Nanobody substitutions against a Euplotes crassus glutaredoxin domain-containing protein

The target is a glutaredoxin domain-containing protein from Euplotes crassus, possibly one domain of it: MGCTFSQDSSGSPSKGMMKSSVDELIDTNPVMIFSKSYCPFCNKAKQLLSKLNVRYKSIELDQVREGTRMQSLLRAKSGQSTVPNIYINKQHIGGSDDLERKFHTKELHALLDQAGVSHS

The starting nanobody, numbered sequentially along its chain, is: QVQLQESGGGLEQPGGSLRLSCATSGVGSNLLAIGWYRQAPGKQRELVATFFGGVRIKYADFVEGRFTISRDNAKNTVYLQMNGLRPEDTAVYYCHAFVMVPGRRDYADYWGQGTQVTVSS

Backbone model:
């Protein structure tokens, strides 16, 4: 006789079409930075994009109520548990070092062009 | 290897006091922030108090002067003195460190296993 369990009462995390707040931010912002306000390398990443006249959205995970949950969702989505955590055109770029590497190899310019994002 | 171990939780009466301790190792000079978060059942993990950028301190608004964060660098230990405890303070309290990843220009969060604080209603 197999165990007859009452159905788990917890909602399924795969509720079909519902988007998390992380997914909405990535989907609606061509350049998106998940950041913490006192993080030096988060600021360095922002400075690079500003130097290129790139319009970006950032959210400071240390200053929003849902920040810890968002960071957990980012880890599950991207495999990255660190900040900065950067997305361009819905693609995971990585952290500060990844952004700078793509800048120096001109890959960043190509990504911004593909995203339709104005830049210097 | 970053390791954080909390202790000092327990059951207390309203108005009572507890002192939480967090023994740290492996953080070295890469530490940008260290402190305390808490999580009550069914709620999001939230900041309680943290050191950041050296000696600066931030407390959550709900602390209302009742808790004090301190540290003893010789013992690599961070403390949370909790006075005026309320039933709403019932939660698992986690030690938290925000540390630069060696060889990368990224910061990672590290957490202890947590210590339960229960304040009777």
């Amino acid at each position: 006789m197999g165990c007859t369990f009452s159905q788990d009462s917890s909602g399924s995390p795969s509720k079909g079409m519902m988007k998390s707040s992380v997914d909405e931010l990535i989907d609606t912002n061509p350049v998106m930075i998940f950041s913490k306000s006192y993080c030096p390398f988060c600021n360095k990443a922002k400075q690079l994009l500003s130097k290129l006249n790139v319009r970006y959205k950032s959210i400071e995970l240390d200053q929003v109520r849902e920040g810890t949950r968002m960071q957990s969702l980012l880890r599950a989505k991207s495999g990255q548990s660190t900040v900065p955590n950067i997305y361009i055109n819905k693609q995971h770029i990585g952290g500060s070092d990844d952004l700078e590497r793509k800048f120096h190899t001109k890959e960043l310019h190509a990504l911004l062009d593909q995203a339709g994002v104005s830049h210097s | 290897q970053v390791q954080l171990q909390e202790s000092g939780g327990g059951l207390e009466q309203p108005g009572g006091s507890l002192r939480l301790s967090c023994a740290t190792s492996g953080v070295g000079s890469n530490l940008l922030a260290i402190g305390w978060y808490r999580q009550a059942p069914g709620k999001q993990r939230e900041l309680v108090a943290t050191f950041f950028g050296g000696v600066r301190i931030k407390y959550a608004d709900f602390v209302e002067g009742r808790f004090t964060i301190s540290r003893d660098n010789a013992k690599n230990t961070v403390y949370l003195q909790m006075n005026g405890l309320r039933p709403e303070d019932t939660a698992v309290y986690y030690c938290h460190a925000f540390v630069m990843v060696p060889g990368r220009r990224d910061y990672a969060d590290y957490w202890g296993q947590g210590t339960q604080v229960t304040v009777s209603s």

All structures and binding effects described here are predicted by computation, and none is measured in a laboratory.

The first trial puts isoleucine in place of the nanobody's Ala33, a CDR1 residue resting against the target's Tyr38. Predicted affinity is lower, and the variant cannot be placed reliably on the target. A branched side chain may be too bulky for the space beside that ring. The starting sequence remains the working design.

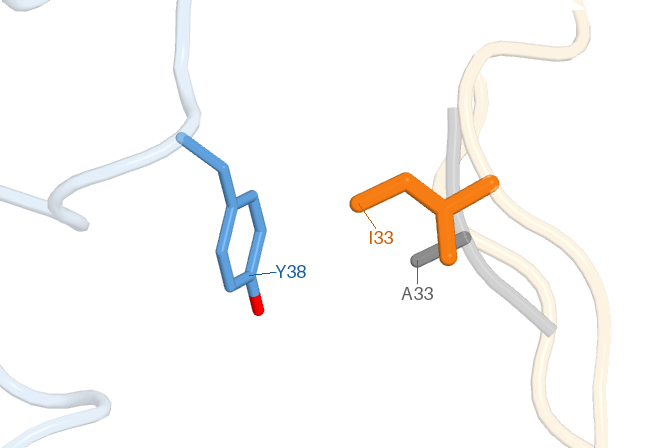
Isoleucine in place of Ala33 near the target's Tyr38, with the old side chain gray, the new one orange and target residues blue. Dashes in these pictures mark polar contacts in a single prediction; only those that persist from model to model count as bonds in the text.

The second trial combines glutamine in place of Val101 with asparagine in place of Ala108. Both original CDR3 residues only graze the target's Thr82. The pair lowers predicted affinity and is dropped. With the binding geometry now uncertain, neither substitution can be singled out, though larger polar side chains might disturb the loop's shape.

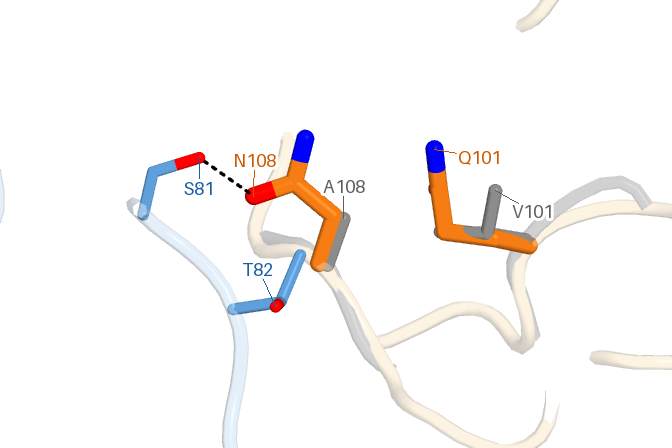
Glutamine in place of Val101 and asparagine in place of Ala108, with the target's Ser81 and Thr82.

Next comes methionine in place of Asp106 in CDR3. The aspartate lies against the target's Thr82 and hydrogen-bonds both to it and to the backbone of Ser96. Predicted affinity falls, so the aspartate stays. No dependable arrangement of the complex emerges. Methionine cannot reproduce those hydrogen bonds, which may matter with the loop's other residues as they currently are.

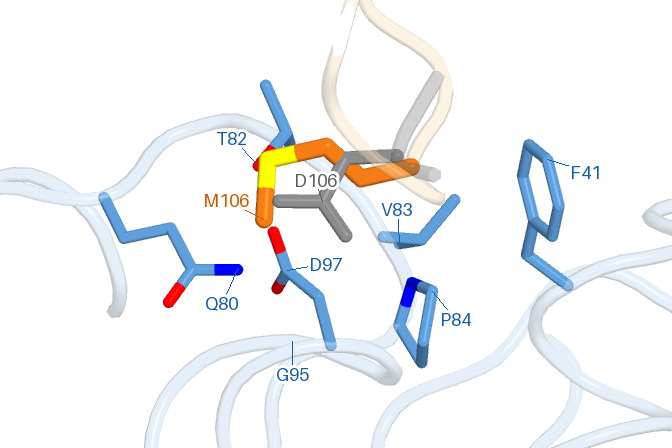
Methionine in place of Asp106, among target residues including Thr82, Val83, Gly95 and Asp97.

The fourth trial uses aspartate in place of Leu32, which touches the target's Tyr38 from CDR1, and arginine in place of Asp106, the partner of the target's Thr82 and Ser96. The variant has lower predicted affinity and is set aside. Its position on the target is unclear. A new charge beside an aromatic ring or the charge reversal in CDR3 could each be responsible.

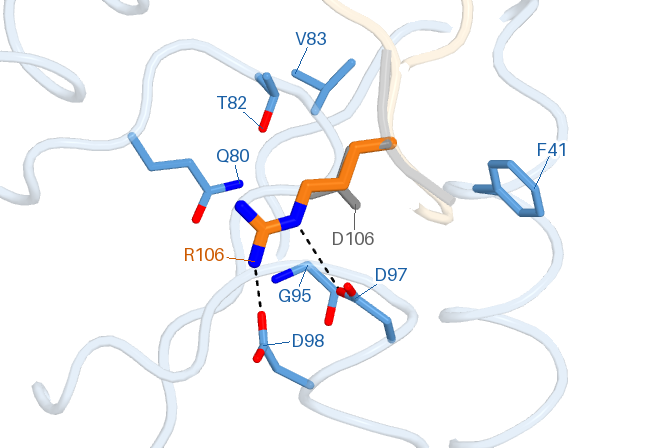
Arginine in place of Asp106, with target residues including Thr82, Gly95, Asp97 and Asp98.

The fifth trial pairs tyrosine in place of Asp106 with lysine in place of Tyr107. Next to the aspartate's contacts with Thr82 and Ser96, the nanobody's Tyr107 covers the target's Cys39, Pro40 and Phe41 and forms a backbone hydrogen bond with Val83. Predicted affinity is lower, and neither is kept. The model finds no trustworthy fit. Lysine seems a poor match for that nonpolar patch, but its effect is not isolated.

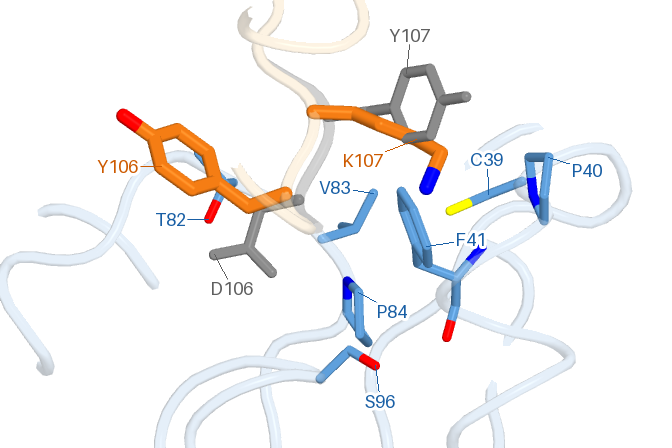
Tyrosine in place of Asp106 and lysine in place of Tyr107, laid onto the earlier design's pose near the target's Cys39, Pro40, Phe41 and Thr82.

The sixth trial places arginine in place of Met100, a CDR3 residue lying against the target's Phe41. Predicted affinity is higher, and Arg100 enters the working design. The arginine touches the same phenylalanine, so the contacts alone do not explain the gain. Its positive charge could interact favorably with the aromatic ring, although that is only an inference.

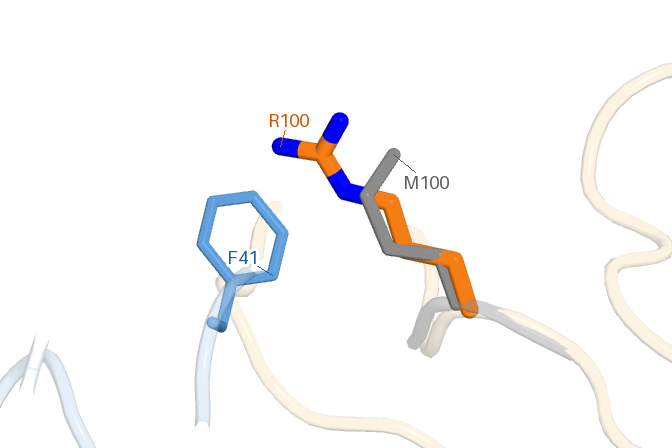
Arginine in place of Met100, beside the target's Phe41.

The seventh trial is methionine in place of Arg105. This CDR3 arginine touches the target's Phe41 and holds Asp97 through a salt bridge and a backbone hydrogen bond. Predicted affinity is about the same, and the working design keeps Arg105. Methionine spreads over the target's Phe41, Lys44, Ser96, Asp97 and Glu100, while the nanobody's Arg104 takes over the salt bridge to Asp97. That handover probably offsets the lost charge.

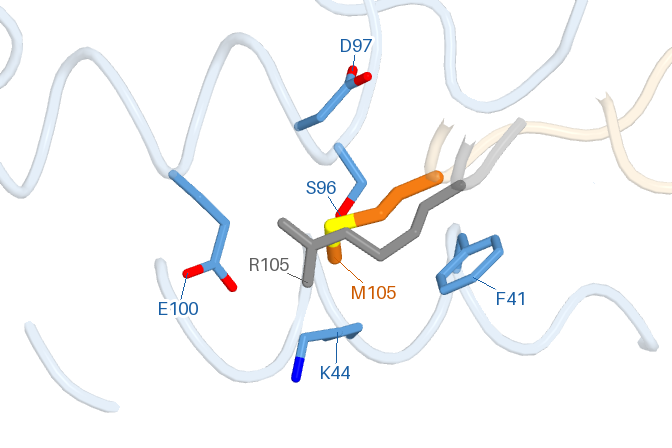
Methionine in place of Arg105, with the target's Phe41, Lys44, Ser96, Asp97 and Glu100.

The eighth trial has aspartate in place of Tyr107, the residue covering the target's Cys39, Pro40 and Phe41, and glycine in place of Ala108, which brushes Thr82. Predicted affinity is much lower, and both are discarded. The complex has no reliable geometry. Losing the aromatic ring is a plausible cause, as in the fifth trial, but glycine may also loosen the loop.

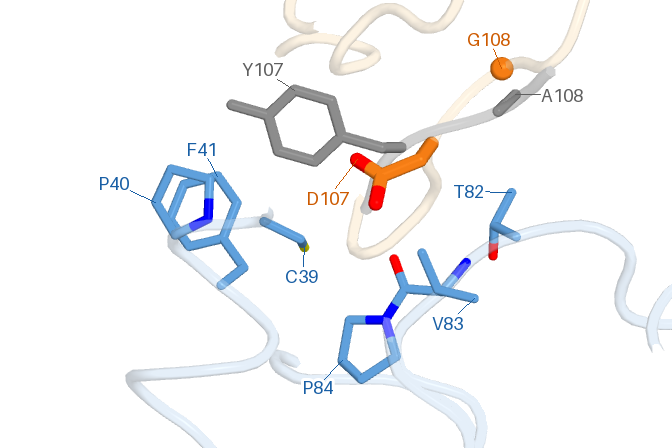
Aspartate in place of Tyr107 and glycine in place of Ala108, laid onto the earlier design's pose near the target's Cys39, Pro40, Phe41 and Thr82.

The ninth trial combines methionine in place of Arg105 with methionine in place of Asp106. In the working design, the arginine contacts the target's Phe41 and Asp97, and the aspartate hydrogen-bonds to Thr82. Predicted affinity is much higher, and both are carried forward. Met105 lies across the target's Phe41, Lys44, Ser96, Asp97 and Glu100, with its backbone hydrogen-bonded to Ser96 and Asp97. Met106 rests on Thr82. Elsewhere in the nanobody, Arg104 gains a salt bridge to Asp97, and Ala33 leaves the target's Tyr38.

Met105 alone made little predicted difference, and Met106 alone was unfavorable before Arg100 arrived. The benefit therefore seems to depend on context, perhaps because the loop settles differently once both charges are gone.

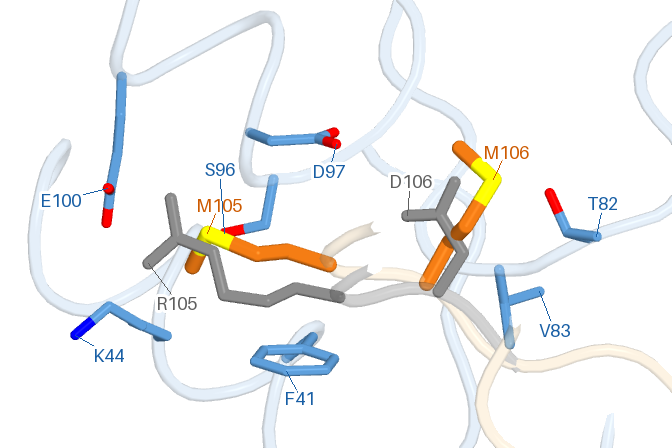
Methionines in place of Arg105 and Asp106, with target residues including Phe41, Thr82, Ser96 and Asp97.

The tenth trial tests tyrosine in place of Arg104, the CDR3 residue now forming salt bridges with the target's Asp97 and Asp98. This brings a large drop in predicted affinity, so Arg104 stays. Tyrosine only skims the target's Phe41 and Asp97. The nanobody's Ala33 returns to Tyr38 and its Met106 reaches Gly95, but these contacts apparently cannot replace the charge pairing.

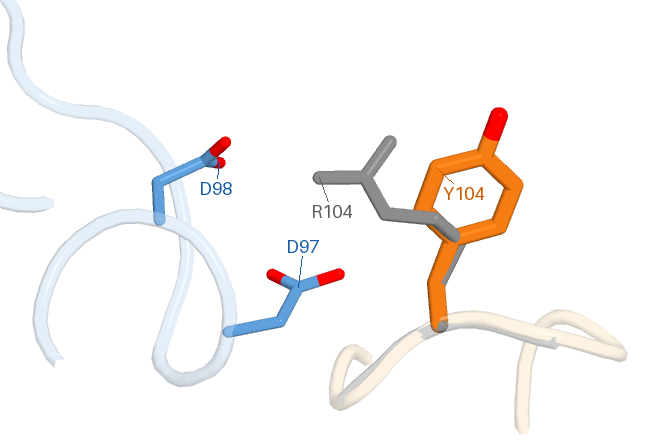
Tyrosine in place of Arg104, beside the target's Asp97 and Asp98.

The eleventh trial is glutamate in place of Asp109, a CDR3 residue with a salt bridge to the target's Lys36 and a hydrogen bond to Gln71. Predicted affinity is far lower, and the aspartate is retained. The variant cannot be positioned with any certainty. Since the charge is unchanged, the extra methylene probably carries the carboxylate past the spot where it can meet both partners.

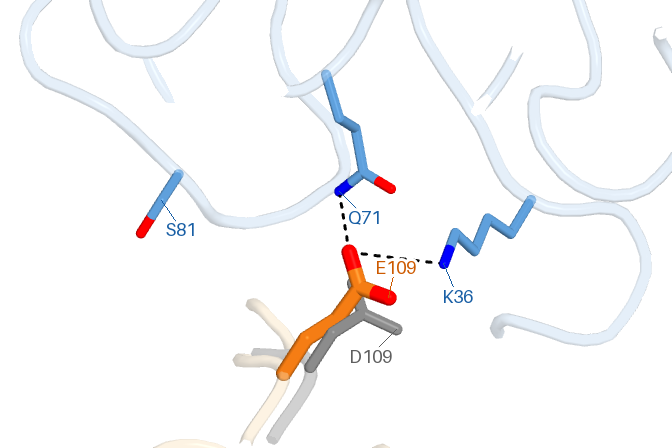
Glutamate in place of Asp109, with the target's Lys36, Gln71 and Ser81.

The twelfth trial moves to CDR2, with serine in place of Gly53 and glycine in place of Val55. Neither original residue has a consistent contact with the target. The pair raises predicted affinity and joins the working design. The new residues make no lasting contact either, leaving the gain unexplained. An effect on loop shape is possible, and neither substitution can take the credit alone.

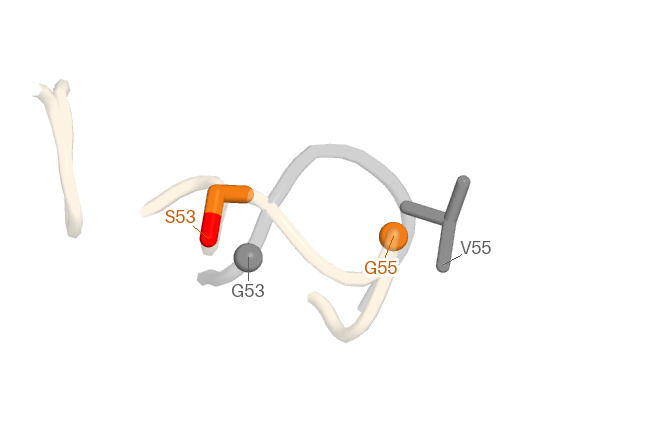
Serine in place of Gly53 and glycine in place of Val55, with no target residue close enough to be drawn.

The thirteenth trial puts glutamate in place of Arg104, the partner of the target's Asp97 and Asp98. Predicted affinity drops steeply, and the substitution is rejected. Glutamate brings its negative charge close to Asp97, and the nanobody's Met105 loses its backbone hydrogen bond to that residue. Taken with the tyrosine result, this suggests that the acidic patch calls for a positive charge here.

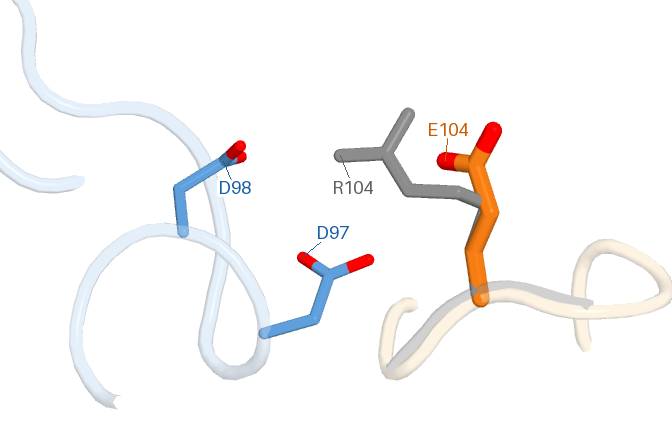
Glutamate in place of Arg104, beside the target's Asp97 and Asp98.

The fourteenth trial uses serine in place of Met105, which spans the target's Phe41, Lys44, Ser96, Asp97 and Glu100. Predicted affinity hardly changes, and Met105 remains. Serine no longer reaches Lys44 or Glu100, but it keeps the other contacts and the backbone hydrogen bonds to Ser96 and Asp97. The position appears to contribute more through its backbone than through side-chain length.

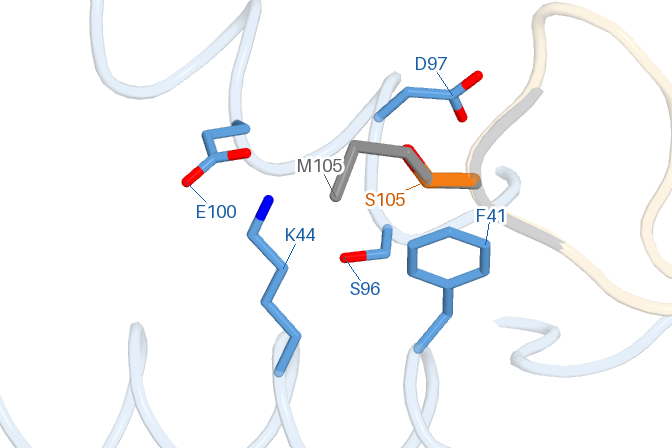
Serine in place of Met105, with the target's Phe41, Lys44, Ser96, Asp97 and Glu100.

The fifteenth trial combines tyrosine in place of Phe98 with serine in place of Met105. The CDR3 phenylalanine sits against the target's Lys36, Tyr38, Cys39 and Val83, while the methionine lies by Phe41, Ser96 and Asp97. Predicted affinity is much lower, and the pair is dropped. Ser105 makes the same contacts as before, but Tyr98 loses touch with Cys39. Because serine alone changed little, tyrosine is the likelier cause.

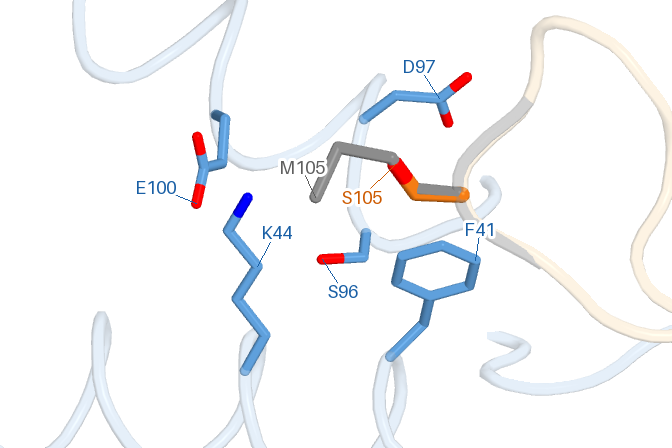
Serine in place of Met105, shown with target residues including Phe41, Ser96 and Asp97.

The sixteenth trial takes tyrosine in place of Phe98 on its own, at the site formed by the target's Lys36, Tyr38, Cys39 and Val83. The loss in predicted affinity is large, so Phe98 stays. Again the contact with Cys39 disappears while the others persist. The added hydroxyl probably fits poorly in a snug, largely nonpolar site and shifts the ring.

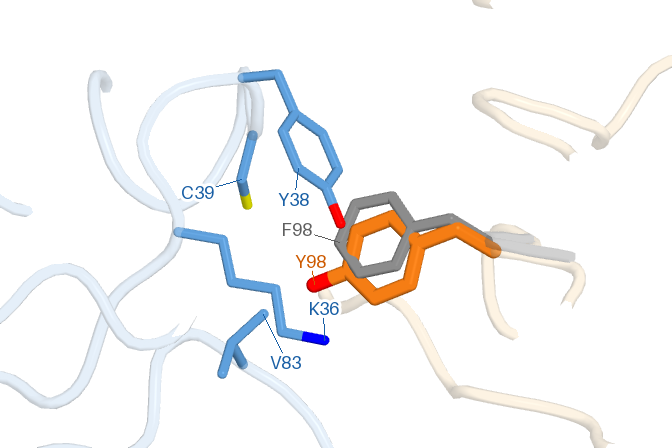
Tyrosine in place of Phe98, with the target's Lys36, Tyr38, Cys39 and Val83.

The seventeenth trial has glutamate in place of Arg100, which touches the target's Phe41, and aspartate in place of Met106, which touches Thr82. Predicted affinity is far lower, and neither is adopted. Glu100 of the nanobody still meets Phe41, and Asp106 regains its hydrogen bond to Thr82, but Met105 loses its backbone bond to the target's Asp97. Extra negative charge may be unwelcome near this acidic surface, though the two effects cannot be separated.

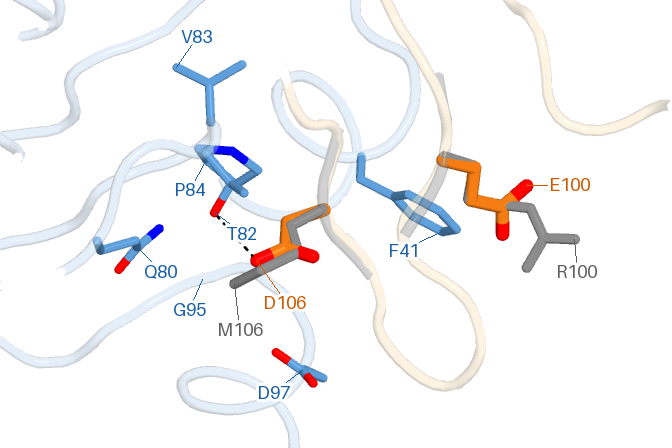
Glutamate in place of Arg100 and aspartate in place of Met106, with target residues including Phe41, Thr82 and Asp97.

The eighteenth trial is glutamine in place of Leu32, which now touches the target's Tyr38 and Pro40. Predicted affinity is essentially unchanged, and leucine is kept. Glutamine holds on to Pro40 but leaves Tyr38, suggesting that this particular contact with the ring contributes little.

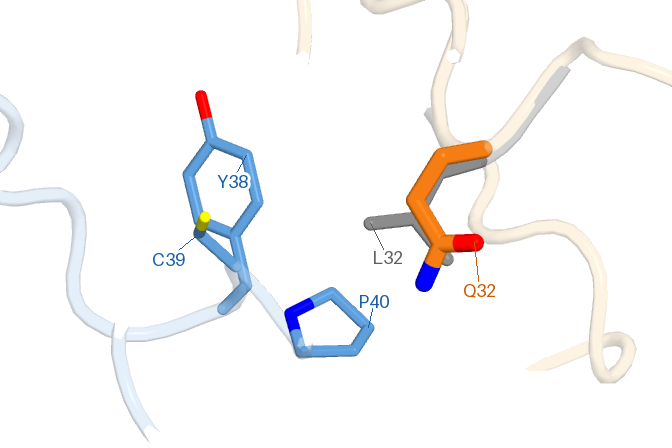
Glutamine in place of Leu32, with the target's Tyr38, Cys39 and Pro40.

The best design overall is the working design from the twelfth trial, carrying Ser53, Gly55, Arg100, Met105 and Met106. Its predicted affinity is much higher than that of the starting nanobody, and its interface is modelled with confidence.

Its sequence is: QVQLQESGGGLEQPGGSLRLSCATSGVGSNLLAIGWYRQAPGKQRELVATFFSGGRIKYADFVEGRFTISRDNAKNTVYLQMNGLRPEDTAVYYCHAFVRVPGRMMYADYWGQGTQVTVSS

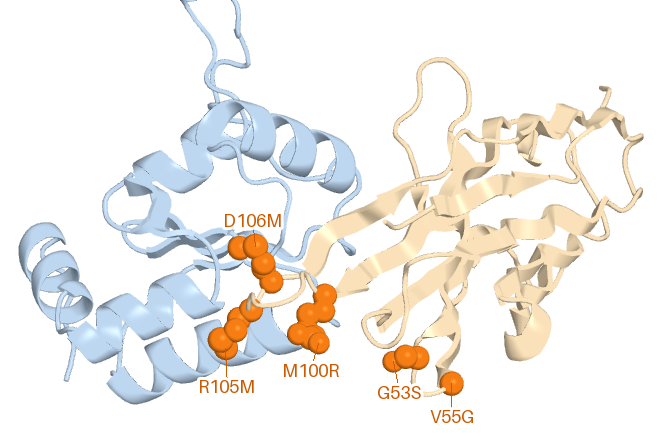
The whole final complex, with the target pale blue, the nanobody pale orange and the side chains that differ from the start as orange spheres.

The predictions favor a binder that works mainly through CDR3, with aromatic rings on the target's nonpolar surface and matching charges to either side. They favor phenylalanine at nanobody position 98, against the target's Tyr38, Cys39 and Val83. Tyr107 over the target's Cys39, Pro40 and Phe41 also looks worth preserving, although it was only replaced alongside other residues. Position 104 wants a positive charge for the target's Asp97 and Asp98, and position 109 wants the short reach of aspartate for Lys36 and Gln71.

Arginine is preferred to methionine at nanobody position 100, beside the target's Phe41. Position 105 accepts methionine or serine, both keeping backbone bonds to the target's Ser96 and Asp97, and methionine at 106 is favored in the company of Arg100 and Met105. Outside CDR3, the nanobody's Leu32 and Phe52 flank the target's Tyr38, position 32 tolerates glutamine, and Ser53 with Gly55 helps without direct contact. The predictions argue against isoleucine at 33, a hydroxyl on the ring at 98, a longer acid at 109, and neutral aromatic or acidic replacements for Arg104.